Mutating a minibinder against a WYL domain-containing protein

The target is a WYL domain-containing protein from Ideonella.

Target sequence: MSLPPDPSDDPDSPSGVPPGARALQARWRIHYETQDGGVSVRTVQISHLLERGPRQQILGHCETRGKDRAFRIDRIRRAYDLDRACRVDDPLADLRRACEQDDH

Starting binder sequence: NLRKKYNSPSSRLYVAMLREELLDILEEGKKNGSEEEAYKEIMDLVKELRDNDMGDMMIFVMEDMIESGELDDPVMLKMLKEALAEAKALQ

Computed backbone of the complex, before any changes:
Amino acid sequence: MSLPPDPSDDPDSPSGVPPGARALQARWRIHYETQDGGVSVRTVQISHLLERGPRQQILGHCETRGKDRAFRIDRIRRAYDLDRACRVDDPLADLRRACEQDDH
Amino acid sequence: NLRKKYNSPSSRLYVAMLREELLDILEEGKKNGSEEEAYKEIMDLVKELRDNDMGDMMIFVMEDMIESGELDDPVMLKMLKEALAEAKALQ
């Protein structure tokens, strides 16, 4: 199997929450742009938002594939909030709002 | 019972979201001339929903969109009819 090309995109990184990650709870269906230019549809139970550095990511459990991983926000082509049953027009804004609800 | 599941207020919201989700894919595919990619994205959505026990809801939504006449674009309609046929075959 090939090595992961980018550690920030590697869901197989050691477990644990990176410094600076903010906790939230959201269940989204995302249409995620893969490295080969295709789109993969995934259901993710999001647990953290990481905004530090040049890439902003969500961390979560991919429910159908049964694996924890990170997803780059700039690769989320479309998102749908399964708890609210609505389209997510601005993923970063909604994620930040969800983090603020969990900070207490 | 699927009728109970799809007639509740929360089920109607989910149906509306899925309809919007399909329209988002179809409209982008037509606008960008990327119909083959749009079809693959629809089929990946279909498979994801099947794997999450929502395959019947996806079929319901696709059938309703075709029957309602909401799609008057022949390219979008053809794509959706082909996707529906394949979704039923995956059942």

Every structure and outcome here comes from computed predictions of the interface, not from measurement.

What happens if the starting binder, our first baseline, takes Y14L in helix 2 and E41S in helix 3?

Result: The candidate ranks far lower and has no reliable placement on the target. In the baseline, binder Y14 hydrogen-bonds to the backbone of target L82 and rests against A85, while binder E41 engages target H31, V39 and R78. Leucine lacks the hydroxyl and serine is short and uncharged, so either loss could matter.

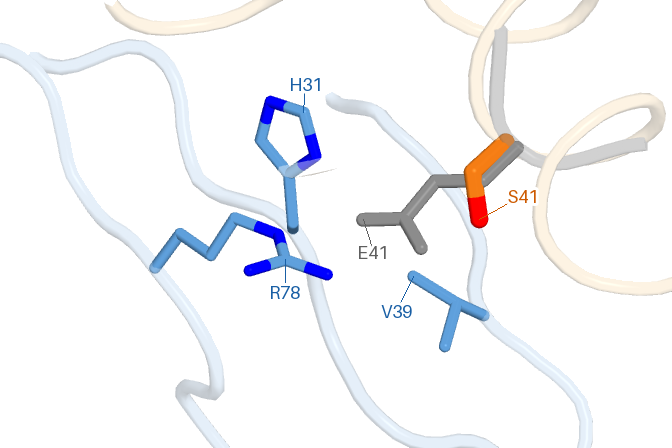
E41S overlaid on the earlier pose, with the old side chain gray, the new one orange, and target H31, V39 and R78 blue. Dashes in these pictures mark polar contacts in a single prediction; the discussion ignores those that don't recur across predictions.

How about E20S in helix 2 together with L45F in helix 3?

Result: This pair is predicted to impair binding severely, and the arrangement of the complex becomes uncertain. Binder E20 forms a salt bridge with target R87, which serine cannot replace. Binder L45 fits against target R29 and V41, where a phenyl ring may be too bulky.

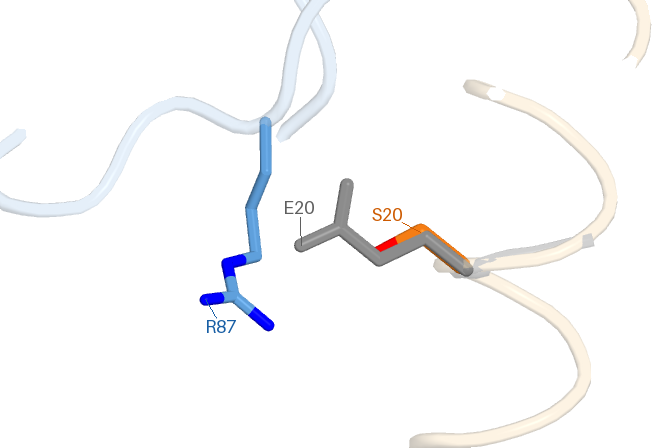
E20S overlaid on the earlier pose, beside target R87.

Can two exchanges between acids, E28D in helix 2 and D64E in helix 4, make a difference?

Result: The candidate is a better predicted binder and becomes the baseline. Binder D28, one methylene shorter than glutamate, keeps the salt bridge to target R78 but no longer packs against it. Binder position 64 has no steady contact with the target in either form. These contacts do not explain the gain.

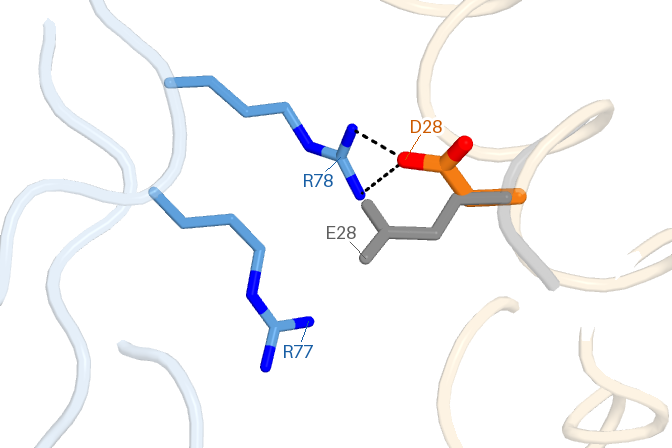
E28D with target R77 and R78.

What if helix 3 now takes E41D and L45N?

Result: The calculation strongly disfavors the pair and yields no dependable complex. In the baseline, binder E41 hydrogen-bonds to target H31, touches V39 and forms salt bridges with R77 and R78. Aspartate keeps the charge but may fall short of these partners. Asparagine, meanwhile, puts a polar amide where binder L45 offers a nonpolar surface to target R29 and V41.

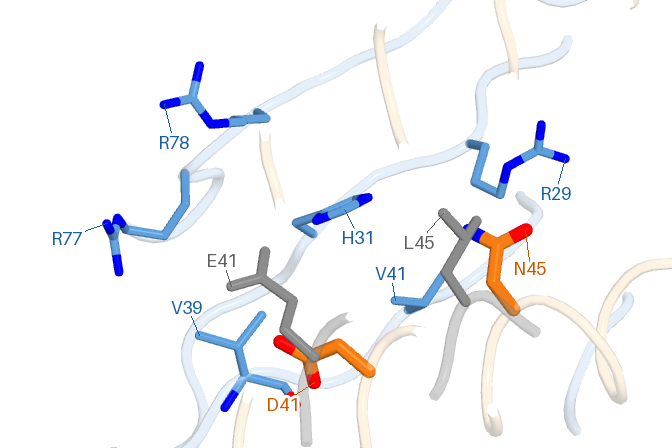
E41D and L45N with target R29, H31, V39, V41, R77 and R78.

Farther along helix 3, what does N52Q do by itself?

Result: It is predicted to improve binding and is carried forward. Binder N52 only grazes target R27, T43, E63 and T64, whereas Q52 hydrogen-bonds to R27 and E63. The extra methylene probably brings the amide within reach. Elsewhere, binder Y14 switches its hydrogen bond from target L82 to R29, and binder E48 shifts its packing from target R42 to T64.

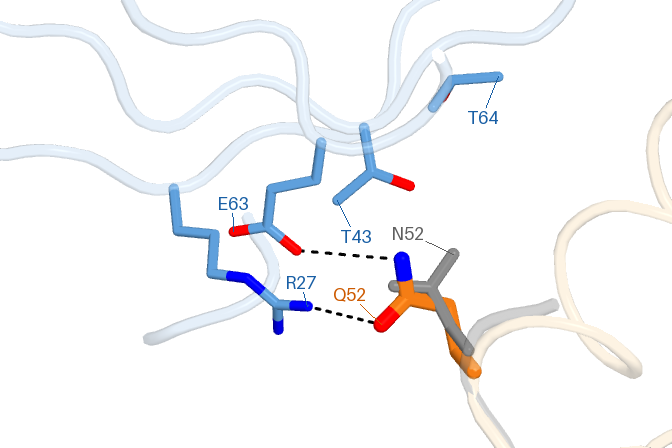
N52Q with target R27, T43, E63 and T64.

Where does a candidate with I25A in helix 2 and D44V in helix 3 land?

Result: It ranks far lower than the baseline. Binder I25 lies against target H31 and R78, but alanine only brushes R78. Binder V44 still touches target V41 but cannot make aspartate's hydrogen bond to its backbone. The links from binder E41 to target R77 and from binder Q52 to target E63 also disappear, so the cost may be spread over several sites.

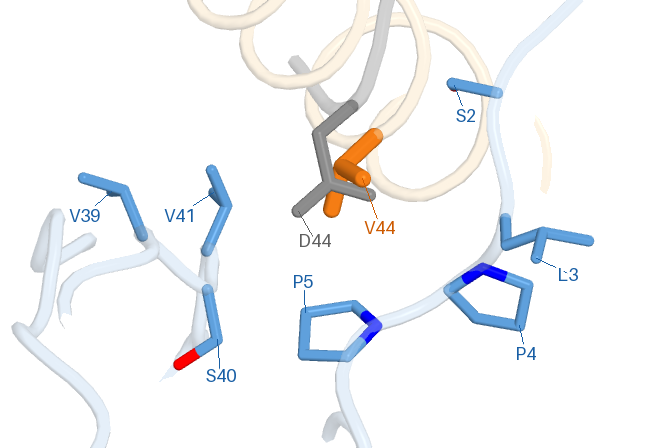
D44V with nearby target residues, including V39, S40 and V41.

Suppose two acids in helix 3 become nonpolar, through E41F and D44A. What follows?

Result: The calculation favors this candidate, making it the new baseline. Binder F41 gives up glutamate's hydrogen bond and salt bridges and lies against target H31, Y32, V39 and R77, a patch whose rings and aliphatic atoms plausibly suit an aromatic side chain. Binder A44 loses the hydrogen bond to the backbone of target V41 but sits against S40 and V41. Binder E37 now pairs with target R77, although it also approaches the like charge of target E33. This comparison cannot divide the credit between the mutations.

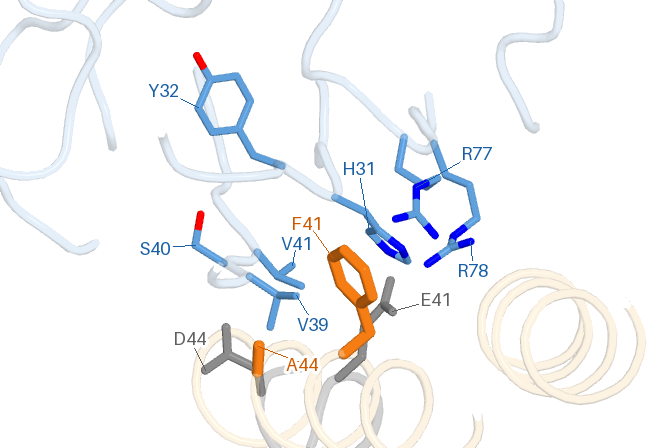
E41F and D44A with target H31, Y32, V39, S40, V41, R77 and R78.

Over in helix 2, how do M17W and E21L fare?

Result: They give a much poorer predicted binder whose position on the target is unclear. Binder M17 nestles among target Y80, L82, A85 and C86, where a rigid indole may not fit. Binder E21 forms a salt bridge with target R29 and a hydrogen bond with H31, and leucine can supply neither.

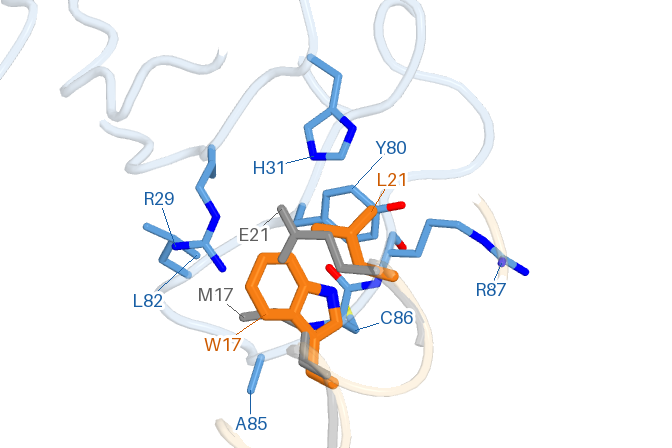
M17W and E21L overlaid on the earlier pose, with target R29, H31, Y80, L82, A85, C86 and R87.

What about E21P with D28E, which restores the original residue at binder position 28?

Result: The pair is strongly disfavored, and no trustworthy structure of the complex emerges. Proline removes the carboxylate that binder E21 presents to target R29 and H31, and it tends to disrupt helices. It is the likelier cause, since both acids at binder position 28 pair with target R78 in earlier designs.

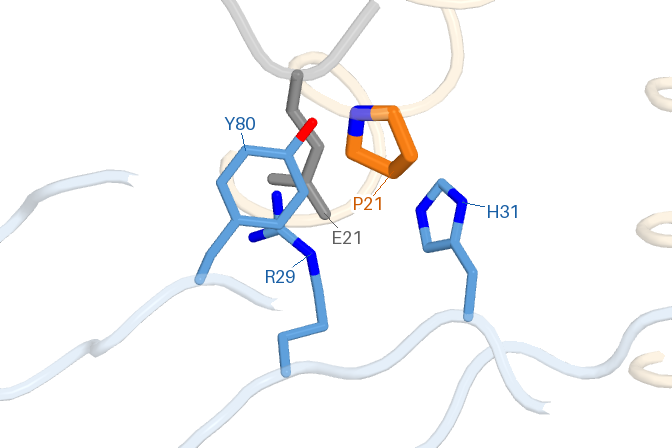
E21P with target R29, H31 and Y80.

Does L13V, a smaller branched side chain in helix 2, change the ranking?

Result: The candidate ranks about the same, and the baseline stays. Both leucine and valine make only glancing contact with target A85, which suggests a peripheral position. Binder E20 loses its hold on target R87, while binder D24 gains packing against that arginine.

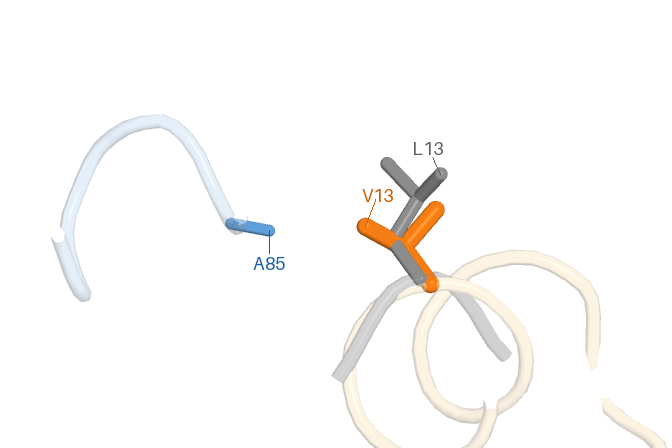
L13V beside target A85.

What comes of combining F41G and D51E in helix 3?

Result: Binding is predicted to be greatly impaired. Glycine keeps none of the ring's contacts with target H31, Y32, V39 and R77, and may also loosen the helix. Binder E37 loses its salt bridge to target R77, and binder A44 parts from target S40. Binder E51 merely skims target T64, against which D51 packs. The missing ring seems the larger loss, though it is not tested alone here.

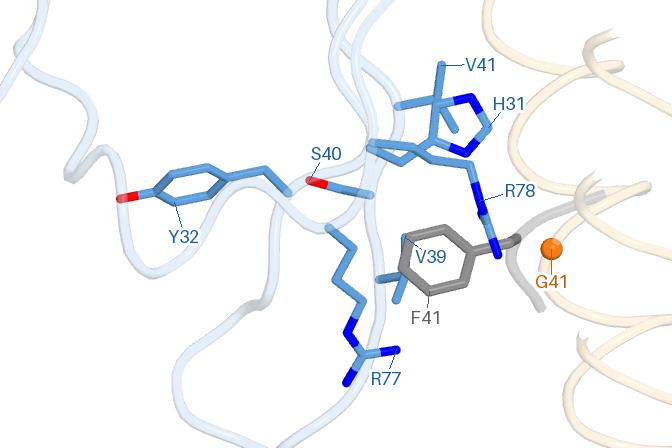
F41G with target H31, Y32, V39, S40, V41, R77 and R78.

And the single mutation E48S, also in helix 3?

Result: This is a far poorer predicted binder, with no well-defined docking position. Binder E48 hydrogen-bonds to the backbone and side chain of target T43 and to T64, while packing along V41, R42 and T64. Serine can form hydrogen bonds too, but it lacks the carboxylate and is probably too short to span this network.

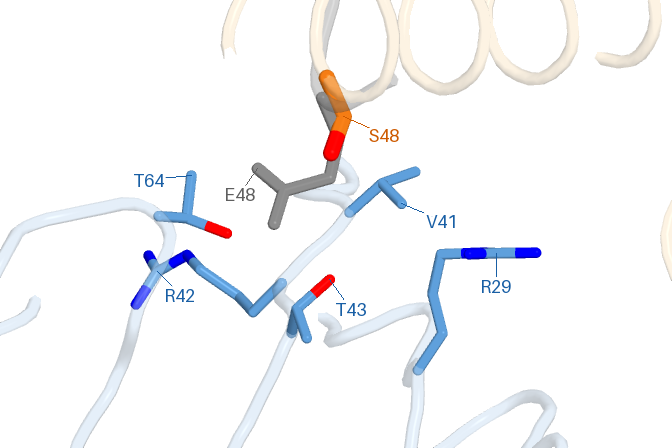
E48S with target R29, V41, R42, T43 and T64.

One helical turn away, what is the effect of removing a charge with D51N?

Result: The ranking is essentially unchanged, so the baseline keeps D51. Binder N51 touches target T64 more lightly than aspartate does, and binder Q52 loses its packing there. Neither this charge nor those contacts appear to count for much.

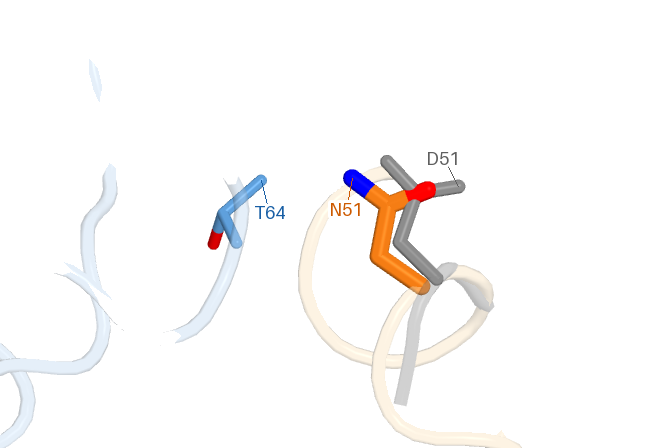
D51N beside target T64.

How does the binder respond to E21I in helix 2 plus A44Y in helix 3?

Result: It ranks much lower and cannot be placed on the target with confidence. Isoleucine cannot reproduce the polar bonds from binder E21 to target R29 and H31. Tyrosine adds a large ring where binder A44 already meets target S40 and V41, so crowding is another possible cause.

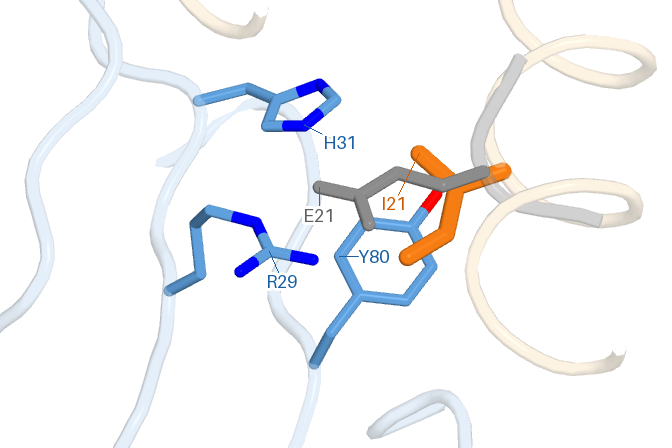
E21I overlaid on the earlier pose, with target R29, H31 and Y80.

What would you expect from Y14G in helix 2 and E48P in helix 3?

Result: The calculation disfavors them by a wide margin. Glycine loses the contacts of binder Y14 with target L82 and A85. Binder P48 retains packing against target V41 but none of glutamate's hydrogen bonds to T43 and T64. Binder M17, F41 and D51 also lose contacts, perhaps because glycine and proline both suit helices poorly.

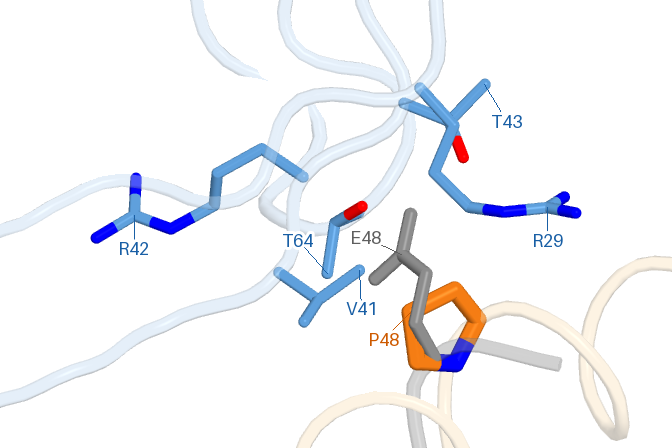
E48P with target R29, V41, R42, T43 and T64.

What happens when F41V alone exchanges one hydrophobic side chain for another in helix 3?

Result: The mutation is predicted to impair binding sharply. Valine touches only target V39, whereas phenylalanine also covers H31, Y32 and R77. A new salt bridge from binder D24 to target R78 does not compensate. Hydrophobicity alone seems insufficient, and reach may be what matters, since the original glutamate also extends to target H31.

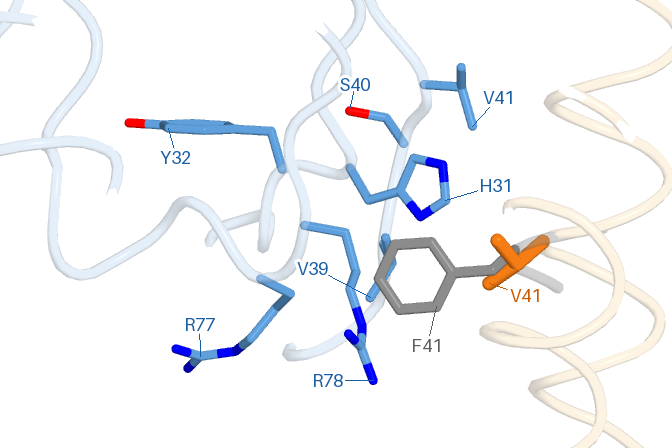
F41V with target H31, Y32, V39, S40, V41, R77 and R78.

Where do M17K and E20Y, a turn apart in helix 2, leave the design?

Result: It becomes a much poorer predicted binder. Binder K17 touches target L82 and hydrogen-bonds to its backbone, but abandons methionine's contacts with Y80, A85 and C86. Binder Y20 trades the salt bridge with target R87 for a bond to its backbone and packing against Y80 and C86. Binder E21 and I25 both lose touch with target H31, so the new contacts may come at the price of shifting the helix.

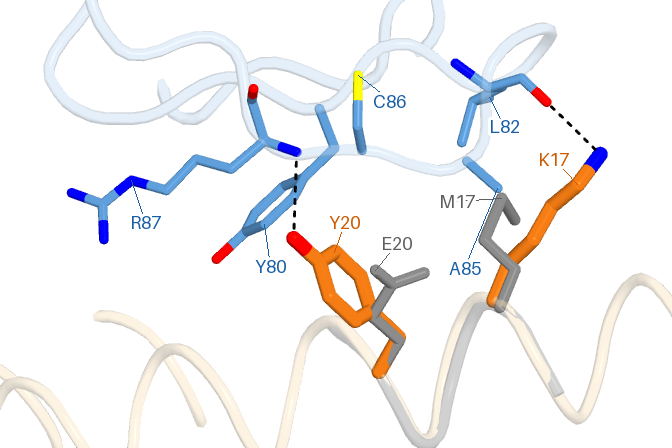
M17K and E20Y, with the old binder overlaid on the new pose, near target Y80, L82, A85, C86 and R87.

How do E21M in helix 2 and L45Y in helix 3 compare with the baseline?

Result: The candidate ranks far lower, and its binding geometry is unresolved. Methionine has length but lacks the carboxylate with which binder E21 engages target R29 and H31. Tyrosine may overfill the space that binder L45 occupies beside target R29 and V41.

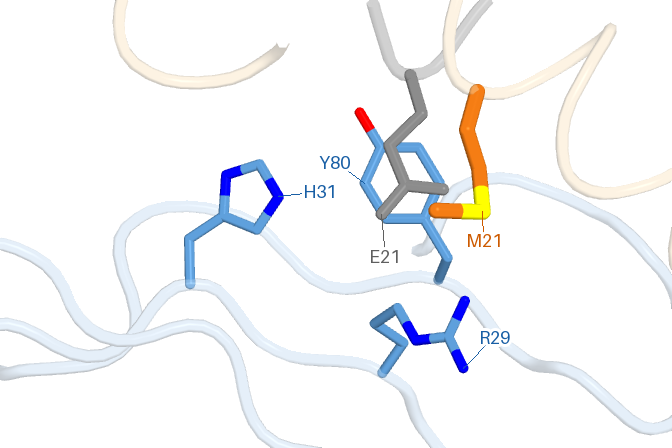
E21M with target R29, H31 and Y80.

The best design overall is the baseline established by the seventh candidate, carrying E28D, E41F, D44A, N52Q and D64E. It ranks far higher than the start, and its interface is predicted with confidence.

Final binder sequence: NLRKKYNSPSSRLYVAMLREELLDILEDGKKNGSEEEAYKFIMALVKELRDQDMGDMMIFVMEEMIESGELDDPVMLKMLKEALAEAKALQ

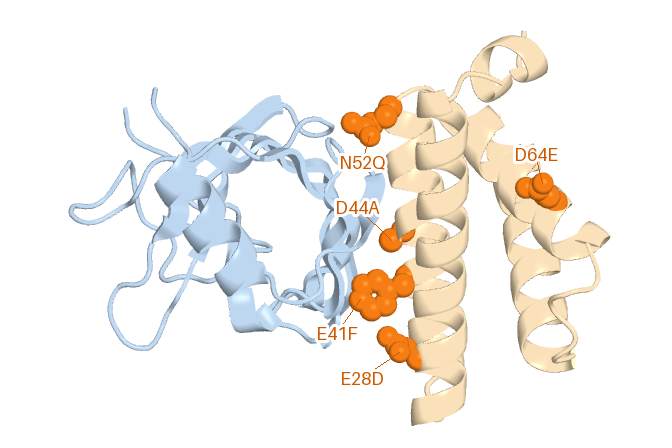
The final complex, with the target pale blue, the binder pale orange, and side chains that differ from the start shown as orange spheres.

What, then, does this target want from a binder? The predictions favor two helices laid against its strands and adjoining loops. On binder helix 3, single mutations give the clearest evidence: phenylalanine over valine at 41, covering target H31, Y32, V39 and R77; glutamate over serine at 48, bonding to target T43 and T64; and glutamine over asparagine at 52, reaching target E63 and, in the final model, T43. A small residue at binder position 44 and leucine at 45 fit against target V41, though these are changed only in pairs.

On binder helix 2, also judged from paired mutations, the favored pattern is tyrosine at 14 and methionine at 17 near target L82 and A85, glutamate at 21 for target R29 and H31, and isoleucine at 25 against H31. Binder acids at 20, 24 and 28 meet target R87 and R78, although 24 is never varied. Binder positions 13 and 51 tolerate conservative changes. The predictions argue against shrinking binder residues 41 or 48 and, less directly, against removing the acid at 21, adding bulky rings at 17, 44 or 45, or putting glycine or proline into the contacting helices.